User: The target is a DUF5615 domain-containing protein from Actinomycetes.

Target sequence: MSAERLLLDEMFSPQLAQALHDDGFDVRAVAGDPSLAAASDVDVATWAARDGRRVLTENVRDYVPLVSALEPPLRLLLTSSRRYPRSRRNPAPLLKALTDWLGAGVDRGPIEWLP

Starting minibinder: EEEFYRRLSPKDARILRAFVHAYRSFVAAGESAGEQEEFRRFLESLLKKRNALLARYFRELIRQ

The predicted pose of the binder on its target:
């Protein structure tokens, strides 16, 4: 049974990835990765798919079409700032939601929404 | 519901499964009916561009 490995898109802070890593999860952030500096959404998605990572993003319109366009297939975890604001002042609700999601080990499709 | 997928190419079936699951996941996340409808229309539009049959099957599969 494989653990989910995440790649946070550029809109999420590297500190969030570090906190998840400190909790024992394999999480990376585009924002904290010099090799992905200035990468397009297609480049991020391609790298994630090849590295076996699910992309966390709020950008439904740009990423969902890529799921069917890539091989190996892109996997997504989608979220909304309406539900989980990315504010640096209070990241705790998002961190908790991601920790719970990563730890649950439930049936996962290629496109999932963060509950 | 497996009957819909068996009538499709393996690639089309994979895409349809992914989008049906994405919609069901969105509904389970508890967003408003308006947001659910907006996401549904977005997914359906992408499927229709690829194959109108996929959009029709999607509509049938997500009907409660």
């Amino acid at each position: 049974m494989s653990a989910e490995r995440l790649l946070l898109d550029e809109m999420f802070s590297p500190q969030l990835a570090q906190a998840l890593h400190d909790d024992g999860f394999d999480v990376r952030a585009v924002a904290g990765d010099p090799s992905l500096a200035a990468a397009s959404d297609v480049d991020v998605a391609t790298w994630a798919a090849r590295d076996g990572r699910r992309v966390l993003t709020e950008n439904v319109r740009d990423y969902v079409p890529l799921v069917s366009a890539l091989e190996p297939p892109l996997r997504l975890l989608l979220t909304s700032s309406r539900r989980y604001p990315r504010s640096r002042r209070n990241p705790a609700p998002l961190l908790k939601a991601l920790t719970d999601w990563l730890g649950a080990g439930v049936d996962r499709g290629p496109i999932e929404w963060l509950p | 519901e497996e009957e819909f997928y068996r009538r499709l190419s393996p690639k089309d079936a994979r895409i349809l499964r992914a989008f049906v699951h994405a919609y069901r996941s969105f509904v389970a996340a508890g967003e408003s009916a308006g947001e659910q409808e907006e996401f549904r229309r977005f997914l359906e539009s992408l499927l229709k561009k690829r194959n109108a049959l996929l959009a029709r099957y999607f509509r049938e599969l997500i009907r409660q």

Expert: All the structures and outcomes discussed here are computed, and none is measured.

User: Round 1 swaps F19Q/A22T/E31R into the binder. F19 rests on the target's V64 and I111, A22 touches I111, and E31 pairs with R83. What happens?

Expert: This is predicted to impair binding severely, and no reliable pose emerges. Polar groups on a hydrophobic patch and an arginine facing the target's R83 could each be responsible.

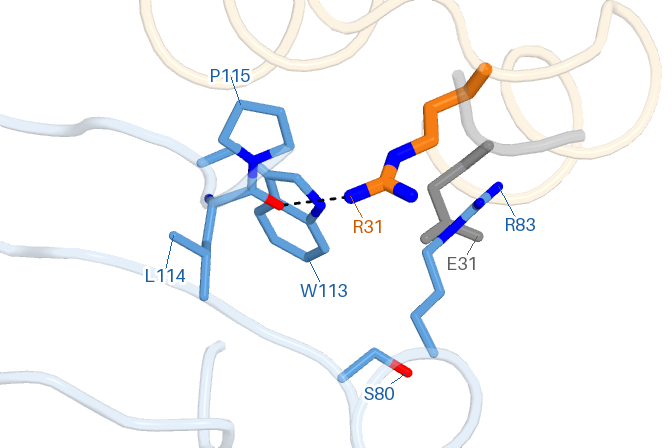
E31R near the target's R83 and W113, with the old side chain gray, the new one orange and target residues blue. Dashes in these pictures mark polar contacts in a single prediction; the discussion ignores those that don't recur across predictions.

User: Round 2 is R14H/F42N. R14 forms a salt bridge with the target's E71, while F42 covers V60, R61, V64 and P65.

Expert: The pair is far inferior by the score, with no trustworthy placement. Asparagine probably cannot replace the ring's broad nonpolar surface, though neither swap is isolated.

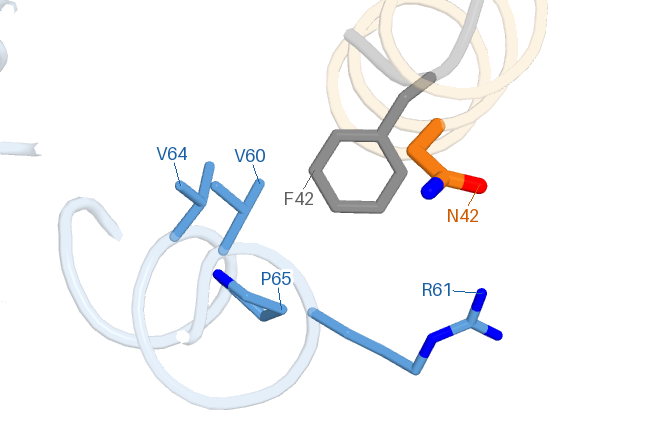
F42N beside the target's V60, R61, V64 and P65.

User: What about R14P/A22E in round 3, at the residues touching the target's E71 and I111?

Expert: It is expected to hurt badly, and the docking is again uncertain. Proline may disrupt the binder's second helix, and glutamate would put a charge against a hydrophobic side chain.

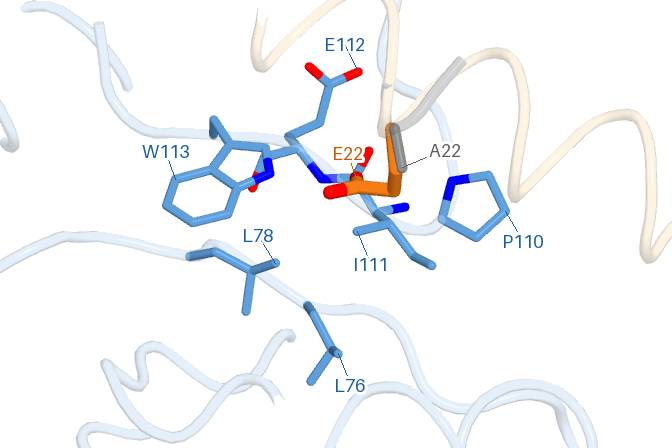
A22E, laid onto the earlier design's pose, near the target's L78, I111 and W113.

User: Round 4 tries A18L/S25L/L46F. A18 meets the target's P110, S25 hydrogen-bonds to E112 and the W113 backbone, and L46 touches P65.

Expert: Predicted binding is greatly impaired, leaving no dependable pose. All three side chains grow, so crowding is plausible, and leucine cannot make serine's hydrogen bonds.

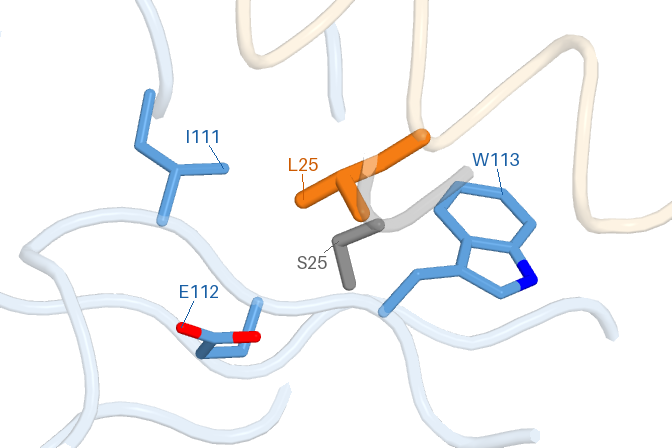
S25L beside the target's I111, E112 and W113.

User: Round 5 is E1M/H21D/F42H. E1 has no lasting contact, H21 hydrogen-bonds to the target's E112 and G109 backbone, and F42 covers the patch around V64.

Expert: This too is far inferior by the score and has no credible pose, so the starting design remains the parent. Aspartate may repel the target's E112, and histidine may be too polar for the V64 patch.

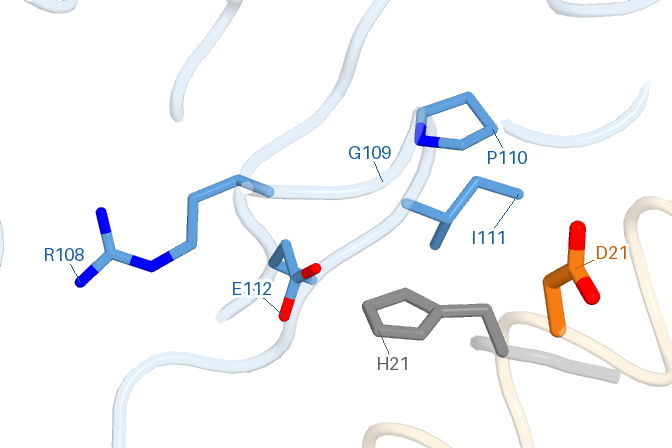
H21D near the target's G109 and E112.

User: Round 6 makes R14F alone, at the arginine paired with the target's E71.

Expert: It is predicted to improve binding and becomes the parent. F14 settles against the target's V67, P73 and P110, and the binder's K11 gains a hydrogen bond to the S68 backbone, though F42 leaves P65. Covering that nonpolar cluster seems worth more than the salt bridge.

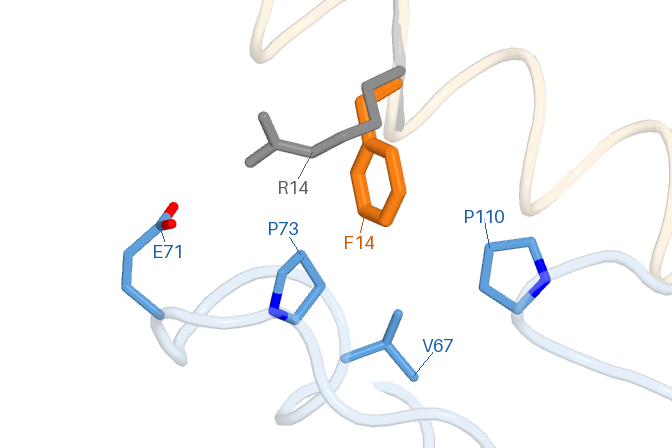
R14F among the target's V67, E71, P73 and P110.

User: Round 7 is E35N/F42Y/L46R. E35 pairs with the target's R82, F42 touches V60, R61 and V64, and L46 lies on P65.

Expert: The combination is expected to hurt. N35 loses the salt bridge, Y42 keeps only V60 and V64, and R46 still reaches P65. The binder's E31 also parts from R83, so weaker charge pairing may contribute.

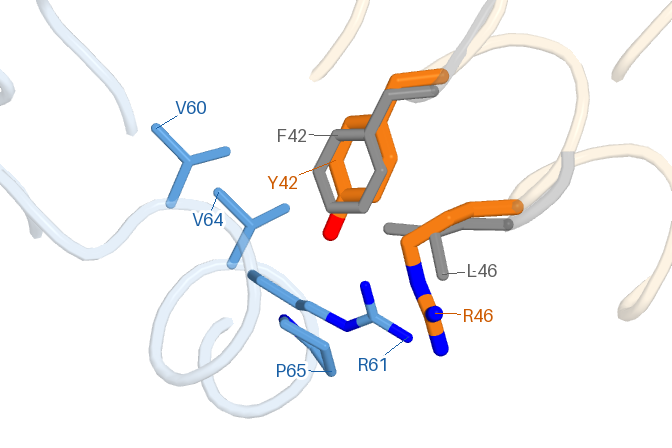
F42Y and L46R near the target's V60, R61, V64 and P65.

User: And E31P/L46D in round 8, where the old residues engage the target's R83 and P65?

Expert: That is inferior to the parent by the score. P31 has no stable partner, D46 only grazes P65, and the binder's H21 leaves G109. Its R50 gains hydrogen bonds to the target's S68 and P65 backbone, apparently too little compensation. A short acid probably suits proline's nonpolar ring poorly.

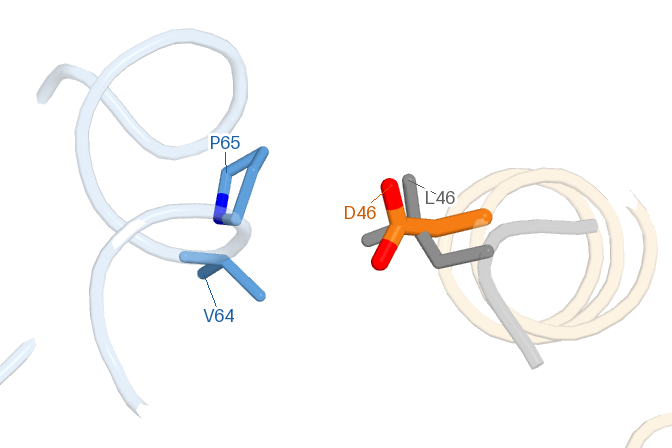
L46D beside the target's V64 and P65.

User: Round 9 tests H21Q/L43I. H21 packs and hydrogen-bonds with the target's G109 and E112, while L43 just brushes V64.

Expert: These swaps are predicted to impair binding. Q21 only skims G109 and I111, and I43 has no regular contact. Losing the E112 interaction is a likely cause, but the two effects cannot be separated.

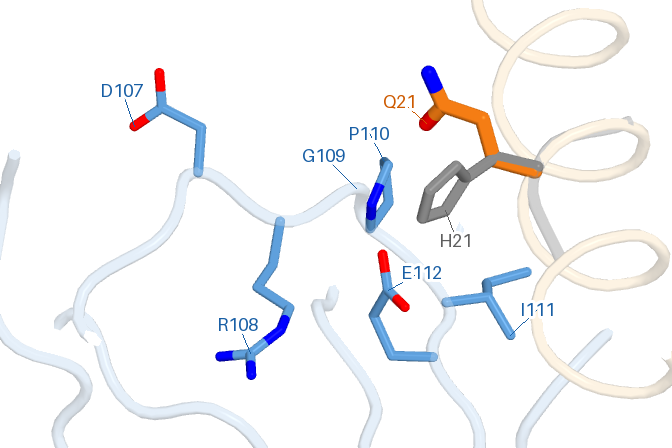
H21Q near the target's G109, I111 and E112.

User: Round 10 is S25Q/F26L. S25 hydrogen-bonds to the target's E112 and W113 backbone, and F26 leans on W113.

Expert: The pair is superior by the score and is carried forward. Q25 keeps both hydrogen bonds and adds packing against both residues, while L26 stays on W113. The binder's A22 gains a backbone hydrogen bond to W113, A18 reaches I111 and F42 regains P65, although H21 leaves G109. Together the swaps seem to fit this target strand more closely.

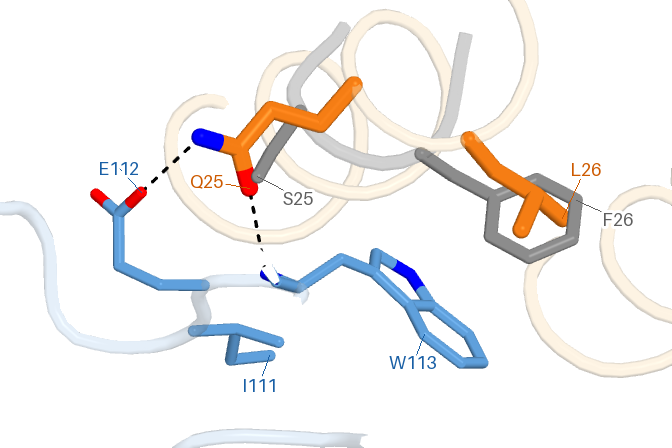
S25Q and F26L along the target's I111, E112 and W113.

User: Round 11 brings F39Y/R41N. F39 sits against the target's V60 and W113, and R41 has no persistent contact.

Expert: This is expected to hurt a great deal. Y39 retains its packing and adds a hydrogen bond to W113, N41 stays off the target, and the binder's A22 loses its bond to W113. These contacts hardly explain so large a drop.

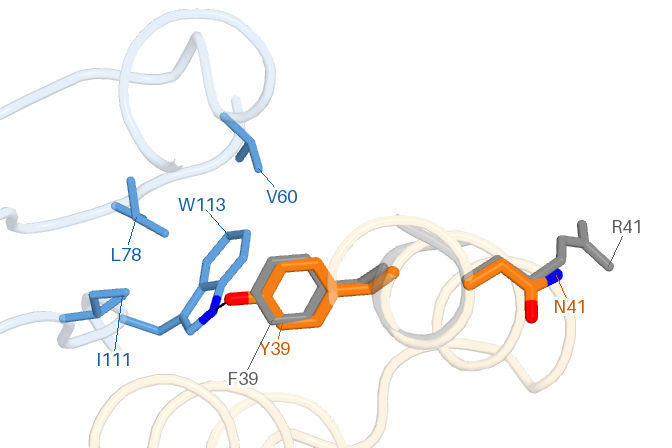
F39Y and R41N, with the target's V60, L78, I111 and W113.

User: Round 12 pairs A22S/F39Y. A22 touches the target's I111 and bonds to W113, and F39 contacts V60 and W113.

Expert: The score is essentially unchanged, so the parent stays. S22 keeps I111 but loses the hydrogen bond, and Y39 packs as phenylalanine does. Tyrosine can therefore be tolerated, which casts suspicion on R41N or its pairing with F39Y. Asparagine might weaken the binder's third helix.

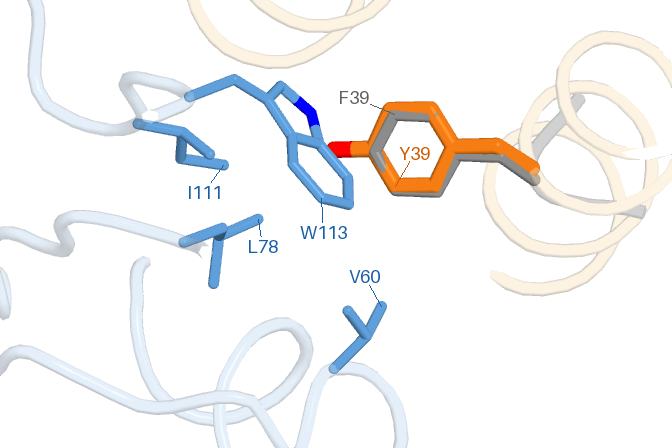
F39Y among the target's V60, L78, I111 and W113.

User: Round 13 is K49A, at a lysine with no regular target contact.

Expert: Predicted binding is about the same, and the swap is not kept. Alanine makes no contact either, so this side chain seems to matter little.

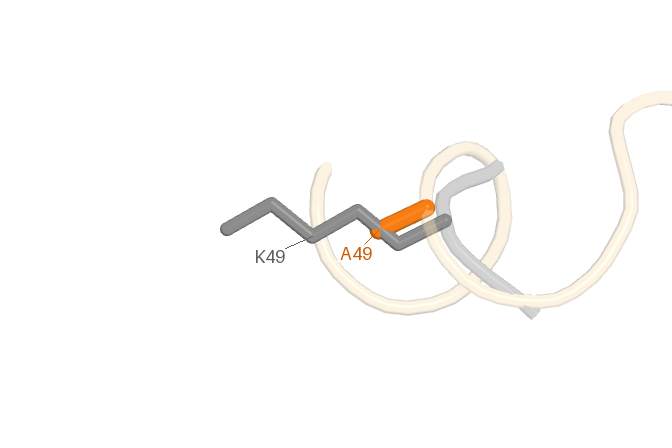
K49A, with no target residue close enough to draw.

User: Round 14 tries E35D/F42E. E35 packs and pairs with the target's R82, and F42 spans V60, R61, V64 and P65.

Expert: The variant is inferior by the score. D35 preserves the salt bridge without the packing, while E42 makes only glancing contact with V60 and R61. The binder's F39 picks up L78 and L46 picks up V64, but losing the ring's coverage probably outweighs that.

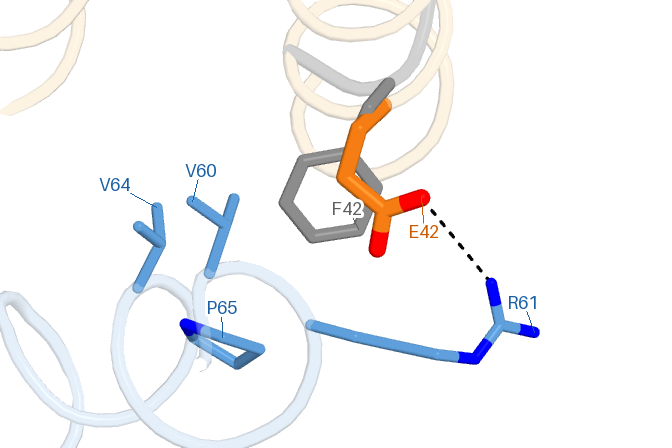
F42E facing the target's V60, R61, V64 and P65.

User: What does A22S do alone in round 15, given the alanine's contacts with the target's I111 and W113?

Expert: It is expected neither to help nor to hurt, and the parent stands. S22 stays on I111 without the W113 hydrogen bond, and the binder's F39 reaches L78. Serine is apparently small enough to fit.

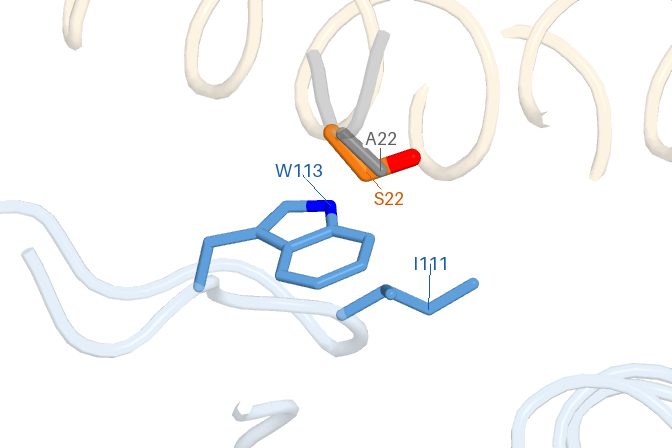
A22S beside the target's I111 and W113.

User: Round 16 is A29L/E31A/A55V. The A29 backbone hydrogen-bonds to the target's R83, E31 forms a salt bridge with it, and A55 has no steady partner.

Expert: The trio is predicted to improve binding and becomes the parent. L29 packs against the target's W113 and P115, while A31 and V55 make no lasting contacts. Added hydrophobic coverage plausibly outweighs both lost links to R83, though no swap is tested separately.

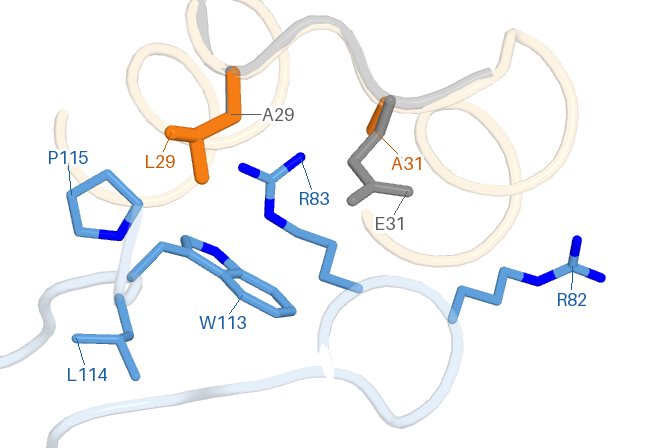
A29L and E31A near the target's R83, W113 and P115.

User: Round 17 combines A22S/A33K/L53K. A22 engages the target's I111 and W113, and the other two have no stable contact.

Expert: It is level with the parent by the score and is not adopted. S22 keeps both interactions this time, and the binder's F39 touches L78. Neither lysine engages the target, which may explain the lack of change.

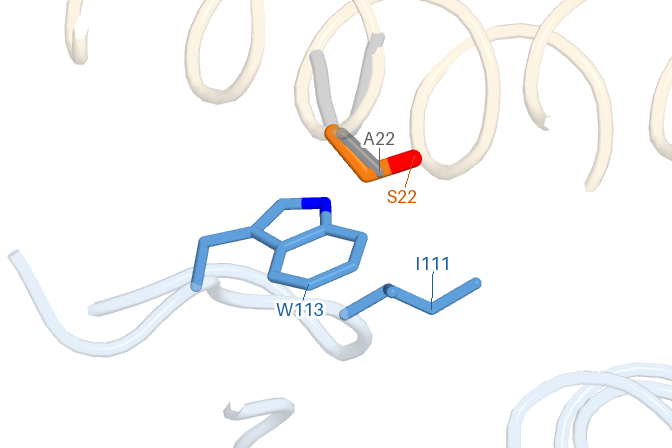
A22S next to the target's I111 and W113.

User: Which design is best overall?

Expert: The round 16 design, carrying R14F/S25Q/F26L/A29L/E31A/A55V, is far superior to the start by the score, and its interface is predicted with confidence.

Its sequence: EEEFYRRLSPKDAFILRAFVHAYRQLVALGASAGEQEEFRRFLESLLKKRNALLVRYFRELIRQ

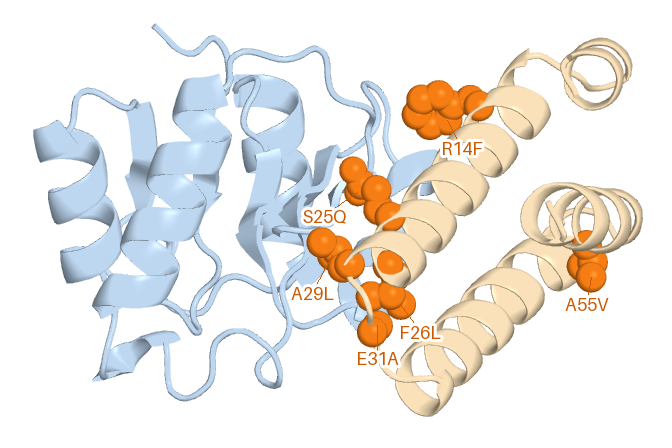
The whole final complex, with the target pale blue, the binder pale orange and side chains that differ from the start as orange spheres.

User: What does this target want from a binder?

Expert: The predictions favor broad hydrophobic coverage from the binder's second and third helices. F14, the only gain traced to a single swap, covers the target's V67, P73 and P110. F19, F39, F42 and L46 cover the surface formed by V60, V64, P65, I111 and W113, and leucines at binder positions 26 and 29 add packing on W113.

Along the target's strand, they favor small residues at binder positions 18 and 22, with serine tolerated at 22, and hydrogen-bonding side chains like H21 and Q25 facing E112. The binder's E35 supplies an acid for the target's R82, whereas the salt bridges to E71 and R83 appear dispensable.

They argue against polar or charged replacements at binder positions 19, 42 and 46, acids at 21 or 22, and proline within the contact helix. R41N also warrants caution. These warnings all come from combined swaps, so each remains an inference.